# Shaping an antibody Fv against a Georgenia yuyongxinii protein

The starting design is an antibody Fv that sits across strands and adjoining loops of its target, a pyridoxamine 5'-phosphate oxidase family protein from Georgenia yuyongxinii. All structures and binding outcomes here are computer predictions from a modelled interface, not measurements.

Target: MSIKVEVAELGAAMAEHDFAYLLSPGQERPHVVALVPRLVGGELVLDSPGRSALALAGDHPAVTLVFPPRQASGFTLIVDGVVRAVDAESDSSGVPTLTVVPAHAILHRPAVRTS

Starting design: VH: QVQLQESGPGLVAPSQSLSITCTVSGFSLTRVEDNWVRQPPGKGLEWLGMIFYGGSRNYNSALKSRLSISKDNSKSQVFLKMNSLHTDDTARYYCARYGSAEDTYWGQGTTVTVSS VL: DIVLTQSPASLSASVGETVTITCRASGNIFILVAWYQQKQGKSPQLLVYYADKLKDGVPSRFSGSGSGTQYSLKINSLQPDDFGSYYCQHVHFKYTFGGGTKLEIK

A model of the two together, with the target as the first chain:
Amino acid sequence: MSIKVEVAELGAAMAEHDFAYLLSPGQERPHVVALVPRLVGGELVLDSPGRSALALAGDHPAVTLVFPPRQASGFTLIVDGVVRAVDAESDSSGVPTLTVVPAHAILHRPAVRTS
Amino acid sequence: QVQLQESGPGLVAPSQSLSITCTVSGFSLTRVEDNWVRQPPGKGLEWLGMIFYGGSRNYNSALKSRLSISKDNSKSQVFLKMNSLHTDDTARYYCARYGSAEDTYWGQGTTVTVSS
Amino acid sequence: DIVLTQSPASLSASVGETVTITCRASGNIFILVAWYQQKQGKSPQLLVYYADKLKDGVPSRFSGSGSGTQYSLKINSLQPDDFGSYYCQHVHFKYTFGGGTKLEIK
């Protein structure tokens, strides 16, 4: 079961979730890291995503964020987006970050067998 | 109101270096990206490079060997240095600050003429 | 670096006409494209961001579209104030501009 989430409603949907997995395209398998995205000005800011996610973002900017439900019966929030900015250097002003423009989002849960 | 103002030398001799300062005022601090763009007389816009709030830098590959971008967050200033000037470097030089989404701000630009 | 090819390089049109300017990228730019208008002697002004989002205050006769490597700016019912130069820009990693399109009154 999938329910579309408008990008303008993304903040409300994210508020019902605790964290996300960032899925970045890998060579054979996706690279996956857990993090807590922040929504700033309609964009998703990913602090300290790790060296692999930072390195992949330049050539492979299409990414997915998967927010698992808090409860087994809840919905997973799935956000597809594109990395716009890669700030790989950390200095006295902050930590490395990725900035992701959300393209579309859904709430998803497994189909329940009824027969 | 956010304002950007470029300050540069006006006239510079070939083979010397160009230094331009961009001063940003009236801006609430957010994570921003500061860009340098030039436009030769009668020609199009050419992106030179950028610096992120966190200090990462990206440059136009054709110009990278001659460019250096730096900043001083405490003074809200961004700096462009270009070495080994040619007459073809004559242009109007802009700084532009990119925030999120539609938040973009441009200075009025400063003209730099490279001539003996 | 991504190369953006704008066409046409120049264009003459009359007030009231509809025009389309295209921007073709050398690789997928994933809707990370902006469109600017620049009038003679002025700094560029943002019109469209993320391919199809109109900046607040820009007239609705402007619209952007596209995906992948092909993007367009459409101007319906040209007004006298619309004449000038237009640029697309890739807004990822290196913020390369297209070569520009000069829109002149016929």
């Amino acid at each position: 079961m999938s329910i579309k989430v408008e990008v303008a409603e993304l903040g409300a949907a994210m508020a019902e979730h605790d964290f996300a997995y960032l899925l970045s395209p890998g060579q054979e398998r996706p690279h996956v890291v857990a993090l807590v995205p922040r929504l700033v000005g309609g964009e998703l800011v990913l602090d300290s995503p790790g060296r692999s996610a930072l390195a992949l973002a330049g050539d492979h900017p299409a990414v997915t964020l998967v927010f698992p439900p808090r409860q087994a019966s809840g919905f997973t929030l799935i956000v597809d987006g594109v990395v716009r900015a890669v700030d790989a250097e950390s200095d006295s002003s902050g930590v490395p970050t990725l900035t992701v423009v959300p393209a579309h989002a859904i709430l998803h849960r497994p189909a329940v067998r009824t027969s | 109101q956010v304002q950007l103002q470029e300050s540069g030398p006006g006239l510079v001799a070939p083979s010397q270096s160009l230094s331009i300062t961009c001063t940003v005022s009236g801006f609430s601090l957010t994570r921003v990206e500061d860009n340098w763009v030039r436009q030769p007389p009668g020609k199009g816009l050419e992106w030179l490079g950028m610096i992120f709030y966190g200090g990462s830098r990206n440059y136009n590959s054709a110009l990278k060997s001659r460019l250096s971008i730096s900043k001083d967050n405490s003074k809200s200033q961004v700096f462009l240095k270009m070495n080994s000037l040619h007459t073809d470097d004559t242009a109007r030089y802009y700084c532009a600050r990119y925030g999120s989404a539609e938040d973009t701000y441009w200075g009025q630009g400063t003209t730099v003429t490279v001539s003996s | 670096d991504i190369v953006l090819t704008q066409s046409p390089a120049s264009l003459s049109a009359s007030v009231g006409e509809t025009v389309t300017i295209t921007c073709r990228a050398s690789g997928n730019i994933f809707i990370l494209v902006a469109w600017y208008q620049q009038k003679q002697g002025k700094s560029p002004q943002l019109l469209v961001y993320y391919a199809d989002k109109l900046k607040d205050g820009v007239p609705s006769r402007f619209s952007g579209s596209g995906s992948g490597t092909q993007y367009s700016l459409k101007i319906n019912s040209l007004q006298p104030d619309d004449f000038g130069s237009y640029y697309c820009q890739h807004v990822h990693f290196k913020y390369t501009f297209g070569g520009g399109t000069k829109l002149e009154i016929k």

Numbering is sequential along each chain. Binder residues are marked VH or VL, and unmarked residues are the target's.

R84 forms a salt bridge with VH E33 and a hydrogen bond with VL Y95. CDR-H2 lies along A85 to E89, while CDR-L1 covers the nonpolar P61, A62, V82 and V101.

## VH G99D and VL L32F

VH G99 grazes R84, and VL L32 rests against V82, R84 and V101. What do VH G99D and VL L32F do to predicted affinity?

They lower it, and the starting design remains the current lead. No reliable pose emerges, though either larger side chain might crowd R84.

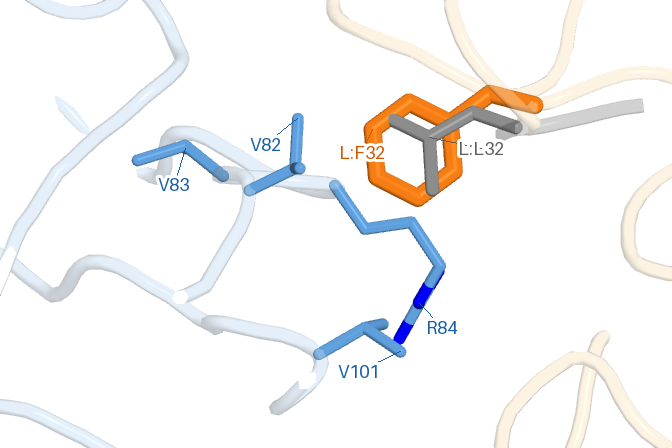
VL L32F beside V82, V83, R84 and V101, with the old side chain gray, the new one orange and target residues blue. Throughout, dashed lines are the polar contacts of just the one model drawn; the text counts only contacts that most of the models share.

## VH Y53K and VL Y95D

VH Y53 skims D87, D91 and S93, while VL Y95 hydrogen-bonds to R84. Would you expect VH Y53K and VL Y95D to loosen the modelled hold?

Yes, it loosens, and both are dropped. The pose is uncertain, but aspartate may be too short to replace tyrosine's bond, despite its favorable charge.

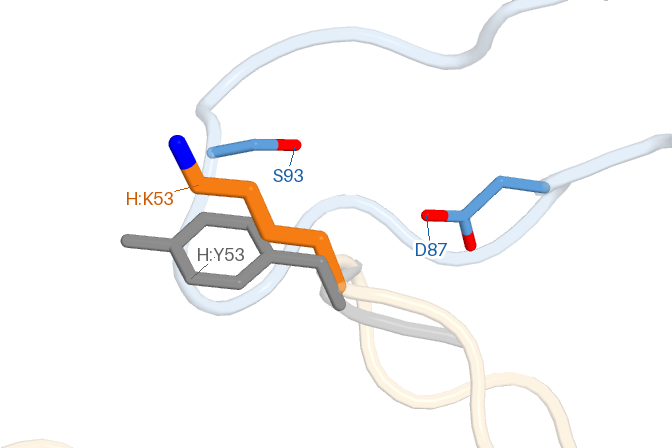
VH Y53K beside D87 and S93.

## VH F52N and VL F30S

VH F52 lies against A85 and D87, and VL F30 against P61, A62 and V82. Are VH F52N and VL F30S bad news for predicted binding?

Yes, and neither is kept. Small polar side chains probably sacrifice nonpolar contact, although there is no trustworthy pose to show it.

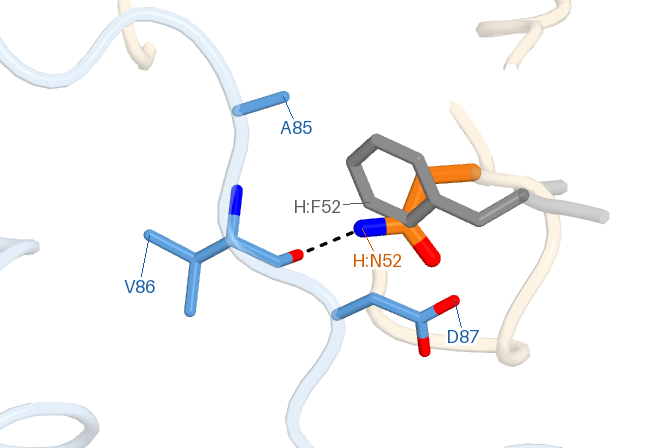
VH F52N beside A85, V86 and D87.

## VH S56K and VL F30Y

VH S56 hydrogen-bonds to D87 and the backbone of A88 and E89, while VL F30 covers P61, A62 and V82. How does the variant with VH S56K and VL F30Y compare with the current lead?

It is predicted to bind more tightly and becomes the current lead. Tyrosine keeps the ring's contacts, and lysine leans on E89. Positive charge may suit this acidic stretch, but neither substitution can be credited alone.

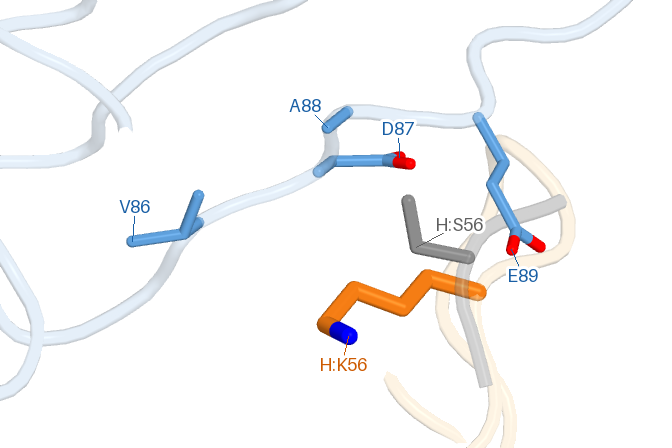
VH S56K beside V86, D87, A88 and E89.

## VL Y30N and VL F93D

VL Y30 meets P61, A62 and V82, and VL F93 meets G58 and V86. What do VL Y30N and VL F93D do to computed affinity?

Nothing meaningful, so the current lead stays. Asparagine retains only V82, and aspartate just brushes R84. VL H92 leaves P61 but gains a hydrogen bond to the R84 backbone, perhaps offsetting the lost packing.

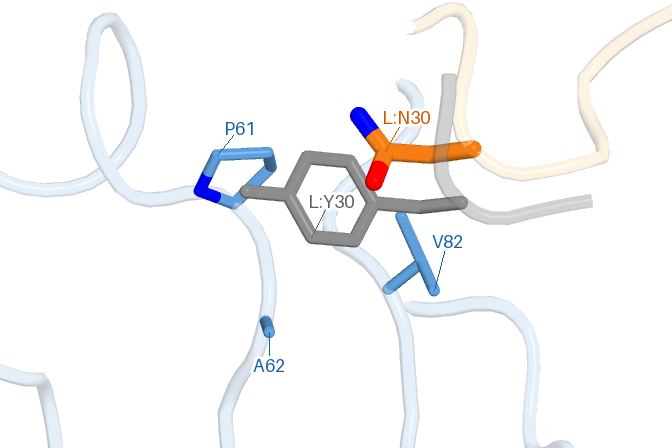
VL Y30N beside P61, A62 and V82.

## VH F52V and VL L32V

VH F52 touches A85, while VL L32 touches V82, R84 and V101. Would you expect VH F52V and VL L32V to loosen the predicted hold?

Yes, greatly, and both are discarded. No dependable pose is found. Valine, short and branched near the backbone, may fail to reach the target at either position.

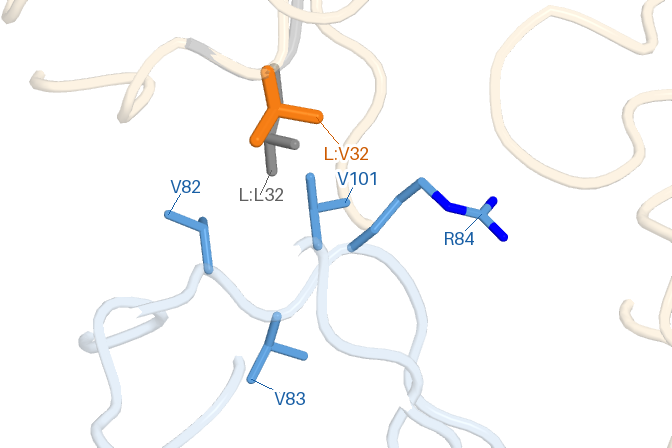
VL L32V beside V82, V83, R84 and V101.

## VH F52L

VH F52 rests on A85. Is VH F52L bad news for modelled binding?

No, it is good news, and this variant becomes the current lead. Leucine settles against D87, and VL F93 gains contact with V83. A flexible nonpolar side chain of moderate size may let the Fv seat better.

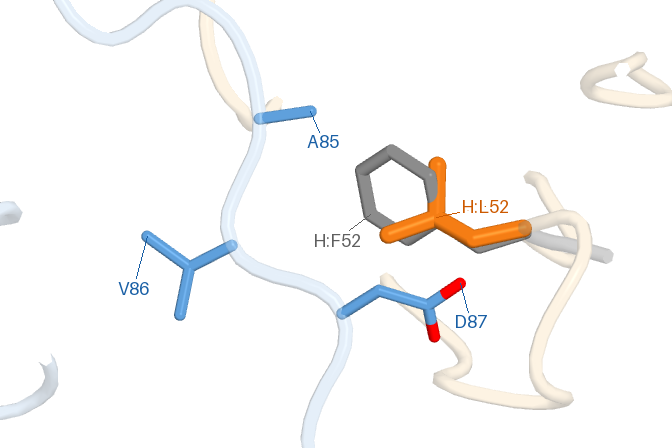
VH F52L beside A85, V86 and D87.

## VH L29H and VL H92Q

VH L29 has no lasting target contact, while VL H92 touches P61 and R84 and hydrogen-bonds to the V83 backbone. How does the variant with VH L29H and VL H92Q compare?

Its predicted binding is tighter, and both substitutions carry forward. Glutamine keeps the V83 bond and R84 contact, while VH H29 makes no steady contact. VH Y98 gains hydrogen bonds to E43 and R84, though VH S100 leaves G41 and VL F93 leaves V86. The benefit may come from this rearrangement, which either substitution could cause.

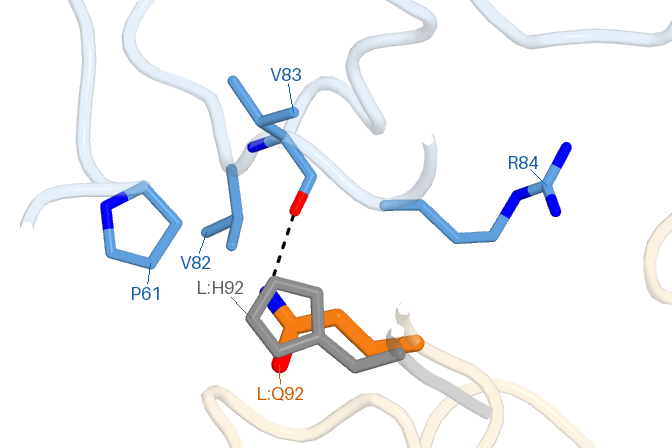
VL H92Q beside P61, V82, V83 and R84.

## VH E33W

VH E33 forms the salt bridge with R84. What does VH E33W do to predicted affinity?

It lowers it, so glutamate stays. Tryptophan presses against R84, A85 and T99, and new hydrogen bonds appear elsewhere, but VH Y98 loses E43 and R84. The added contacts apparently cannot replace a charged partner for arginine.

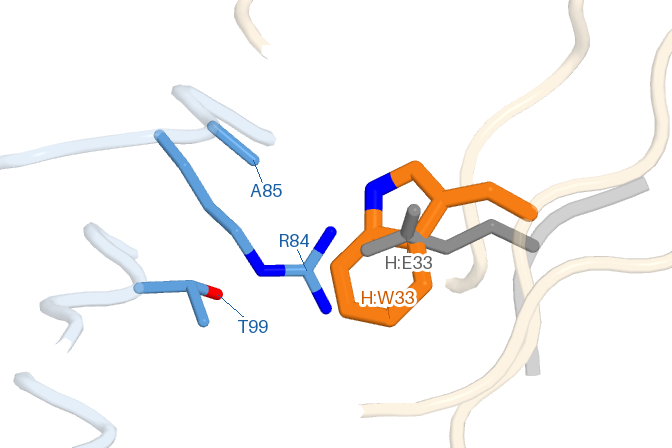
VH E33W beside R84, A85 and T99.

## VH K56S

VH K56 lies along D87, A88 and E89, its backbone hydrogen-bonded to D87. Would you expect VH K56S to loosen the computed hold?

No, it is essentially unchanged, and lysine stays. Serine recovers its hydrogen bonds to D87 and the backbone of A88 and E89, which seem to serve as well as lysine's packing and charge.

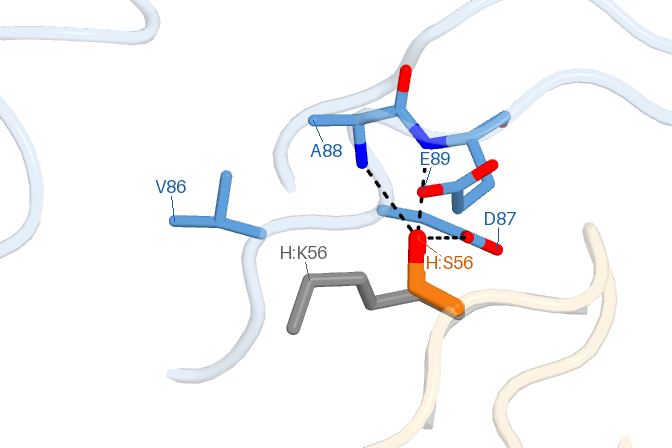
VH K56S beside V86, D87, A88 and E89.

## VH G55F

VH G55 only grazes D87 and E89. Is VH G55F bad news for predicted binding?

It is neither good nor bad, and is not adopted. The ring likewise hardly reaches them. VH Y98 loses its hydrogen bonds to E43 and R84, suggesting that these are dispensable.

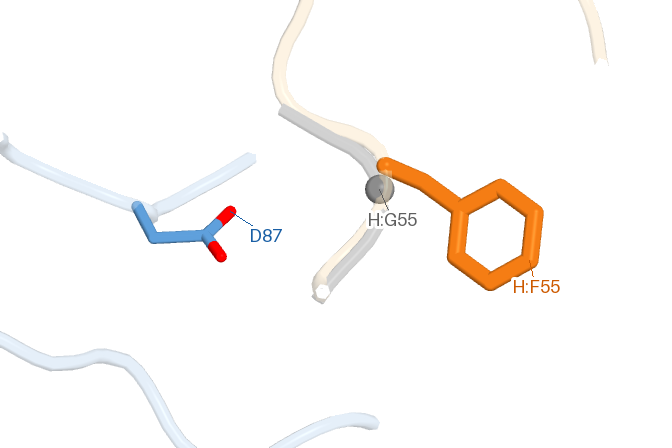
VH G55F beside D87.

## VH L52W and VH G54Y

VH L52 contacts A85 and D87, and the VH G54 backbone hydrogen-bonds to D87. How does the variant with VH L52W and VH G54Y compare with the current lead?

It is predicted to bind far more weakly and is dropped. Those contacts persist, and tyrosine adds packing against D87, A88, E89 and T97. VH Y98 loses its hydrogen bonds while others form. The contacts do not explain so large a fall, though the bulky rings might strain CDR-H2.

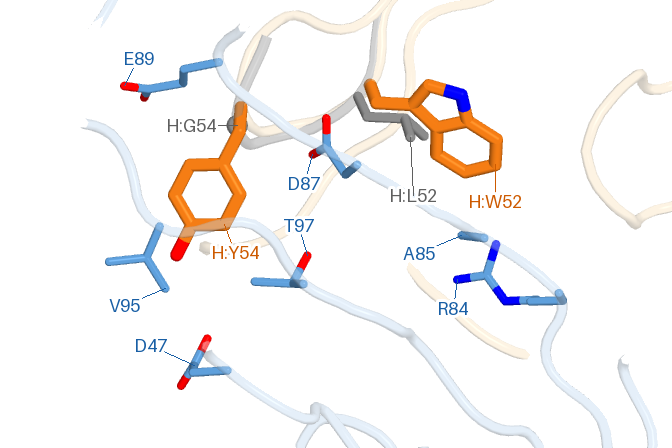
VH G54Y and VH L52W near R84, A85, D87, E89 and T97.

## VL Y30F

VL Y30 covers P61 and V82. What does VL Y30F do to modelled affinity?

Affinity holds steady, and tyrosine stays. Phenylalanine covers the same residues, so the hydroxyl probably adds little on this nonpolar patch.

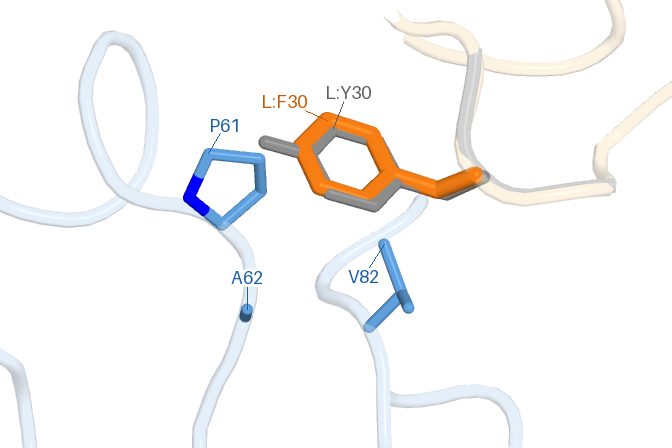
VL Y30F beside P61, A62 and V82.

## VH Y53H and VL Y50M

VH Y53 brushes D87, while VL Y50 hydrogen-bonds to E43 and touches V101. Would you expect VH Y53H and VL Y50M to loosen the predicted hold?

No, it stays about the same, and neither is kept. Histidine still brushes D87, and methionine retains V101 without the E43 bond, which therefore seems unnecessary.

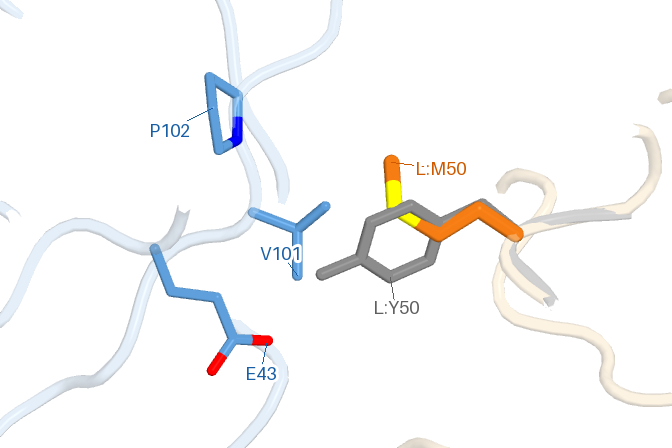
VL Y50M beside E43, V101 and P102.

## VH R31L and VH Y53H

VH R31 rests on V40 and V45 near the similarly charged R38, and VH Y53 skims D87. Are VH R31L and VH Y53H bad news for computed binding?

They are neither good nor bad, so the current lead stands. Leucine keeps both valine contacts, and the histidine's backbone hydrogen-bonds to D87. The repulsion from R38 was probably mild.

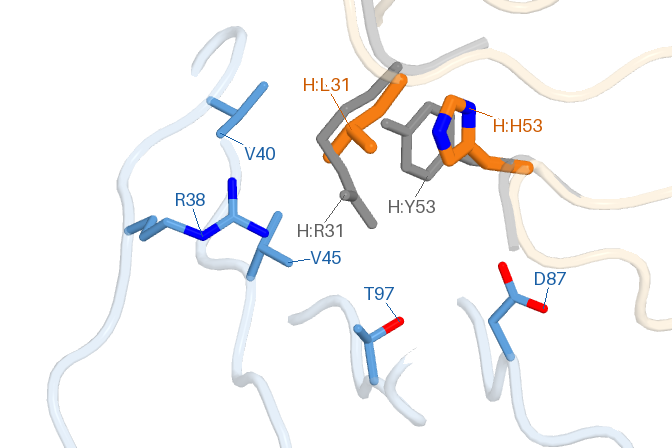
VH R31L and VH Y53H near R38, V40, V45, D87 and T97.

## VH K56L and VL Y30M

VH K56 runs along D87, A88 and E89, and VL Y30 meets P61 and V82. How does the variant with VH K56L and VL Y30M compare?

Its predicted binding is much weaker, and it is set aside. Methionine keeps both contacts, but leucine loses E89. VH Y98 releases E43 and R84, while VH S100 gains G41 and E43. A purely nonpolar side chain may suit the acidic loop poorly, though methionine could share the blame.

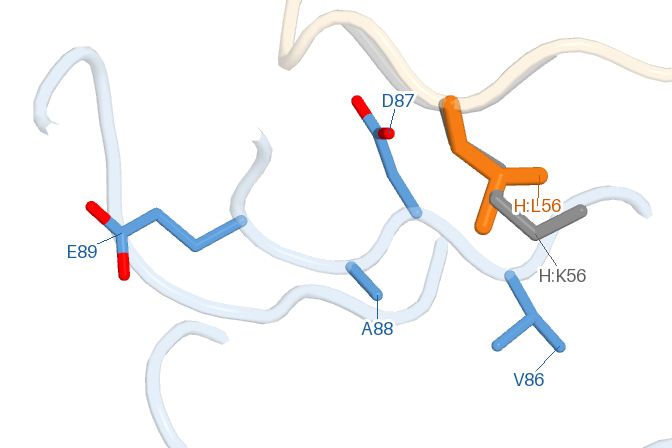
VH K56L beside V86, D87, A88 and E89.

## VH K56S and VH T104V

VH K56 contacts D87 through E89, whereas VH T104 has no consistent target contact. What do VH K56S and VH T104V do to predicted affinity?

Nothing appreciable, and neither carries forward. Valine also makes no steady contact, and VH Y98 loses its hydrogen bonds. Serine again bonds along the loop and VH G54 gains a backbone bond with D91, possibly compensating for the lost lysine.

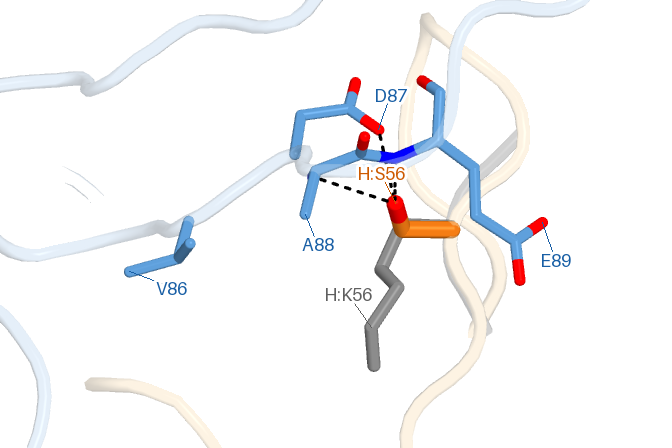
VH K56S near V86, D87, A88 and E89.

## The resulting design and what the target wants

The best design carries VH L29H, VH F52L, VH S56K, VL F30Y and VL H92Q. It is predicted to bind far better than the start, with a confidently modelled interface.

Final design: VH: QVQLQESGPGLVAPSQSLSITCTVSGFSHTRVEDNWVRQPPGKGLEWLGMILYGGKRNYNSALKSRLSISKDNSKSQVFLKMNSLHTDDTARYYCARYGSAEDTYWGQGTTVTVSS VL: DIVLTQSPASLSASVGETVTITCRASGNIYILVAWYQQKQGKSPQLLVYYADKLKDGVPSRFSGSGSGTQYSLKINSLQPDDFGSYYCQHVQFKYTFGGGTKLEIK

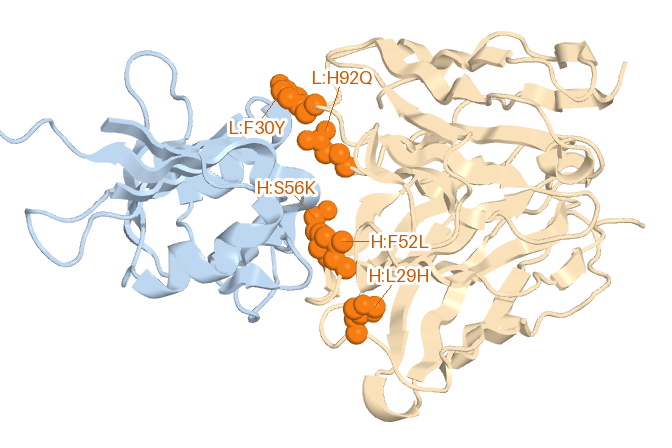
The final complex, with the target pale blue, the binder pale orange and side chains that differ from the start as orange spheres.

The predictions favor surrounding R84 with an acidic partner at VH 33, a hydrogen-bonding tyrosine at VL 95 and leucine at VL 32, although only VH 33 is tested alone. Glutamine at VL 92, bonded to the V83 backbone, is favored together with histidine at VH 29.

Along A85 to E89, they favor leucine at VH 52, glycine at VH 54 and a polar side chain, lysine or serine, at VH 56. Tyrosine or phenylalanine at VL 30 suits P61 and V82, while VH 31, VH 55 and VL 50 tolerate the changes tried.

They argue against losing the R84 salt bridge. Less certainly, because the substitutions come in pairs, they disfavor resizing VL 32, short or very bulky residues at VH 52, leucine at VH 56, and aspartate at VH 99 or VL 95. Extra contacts alone do not ensure better predicted binding.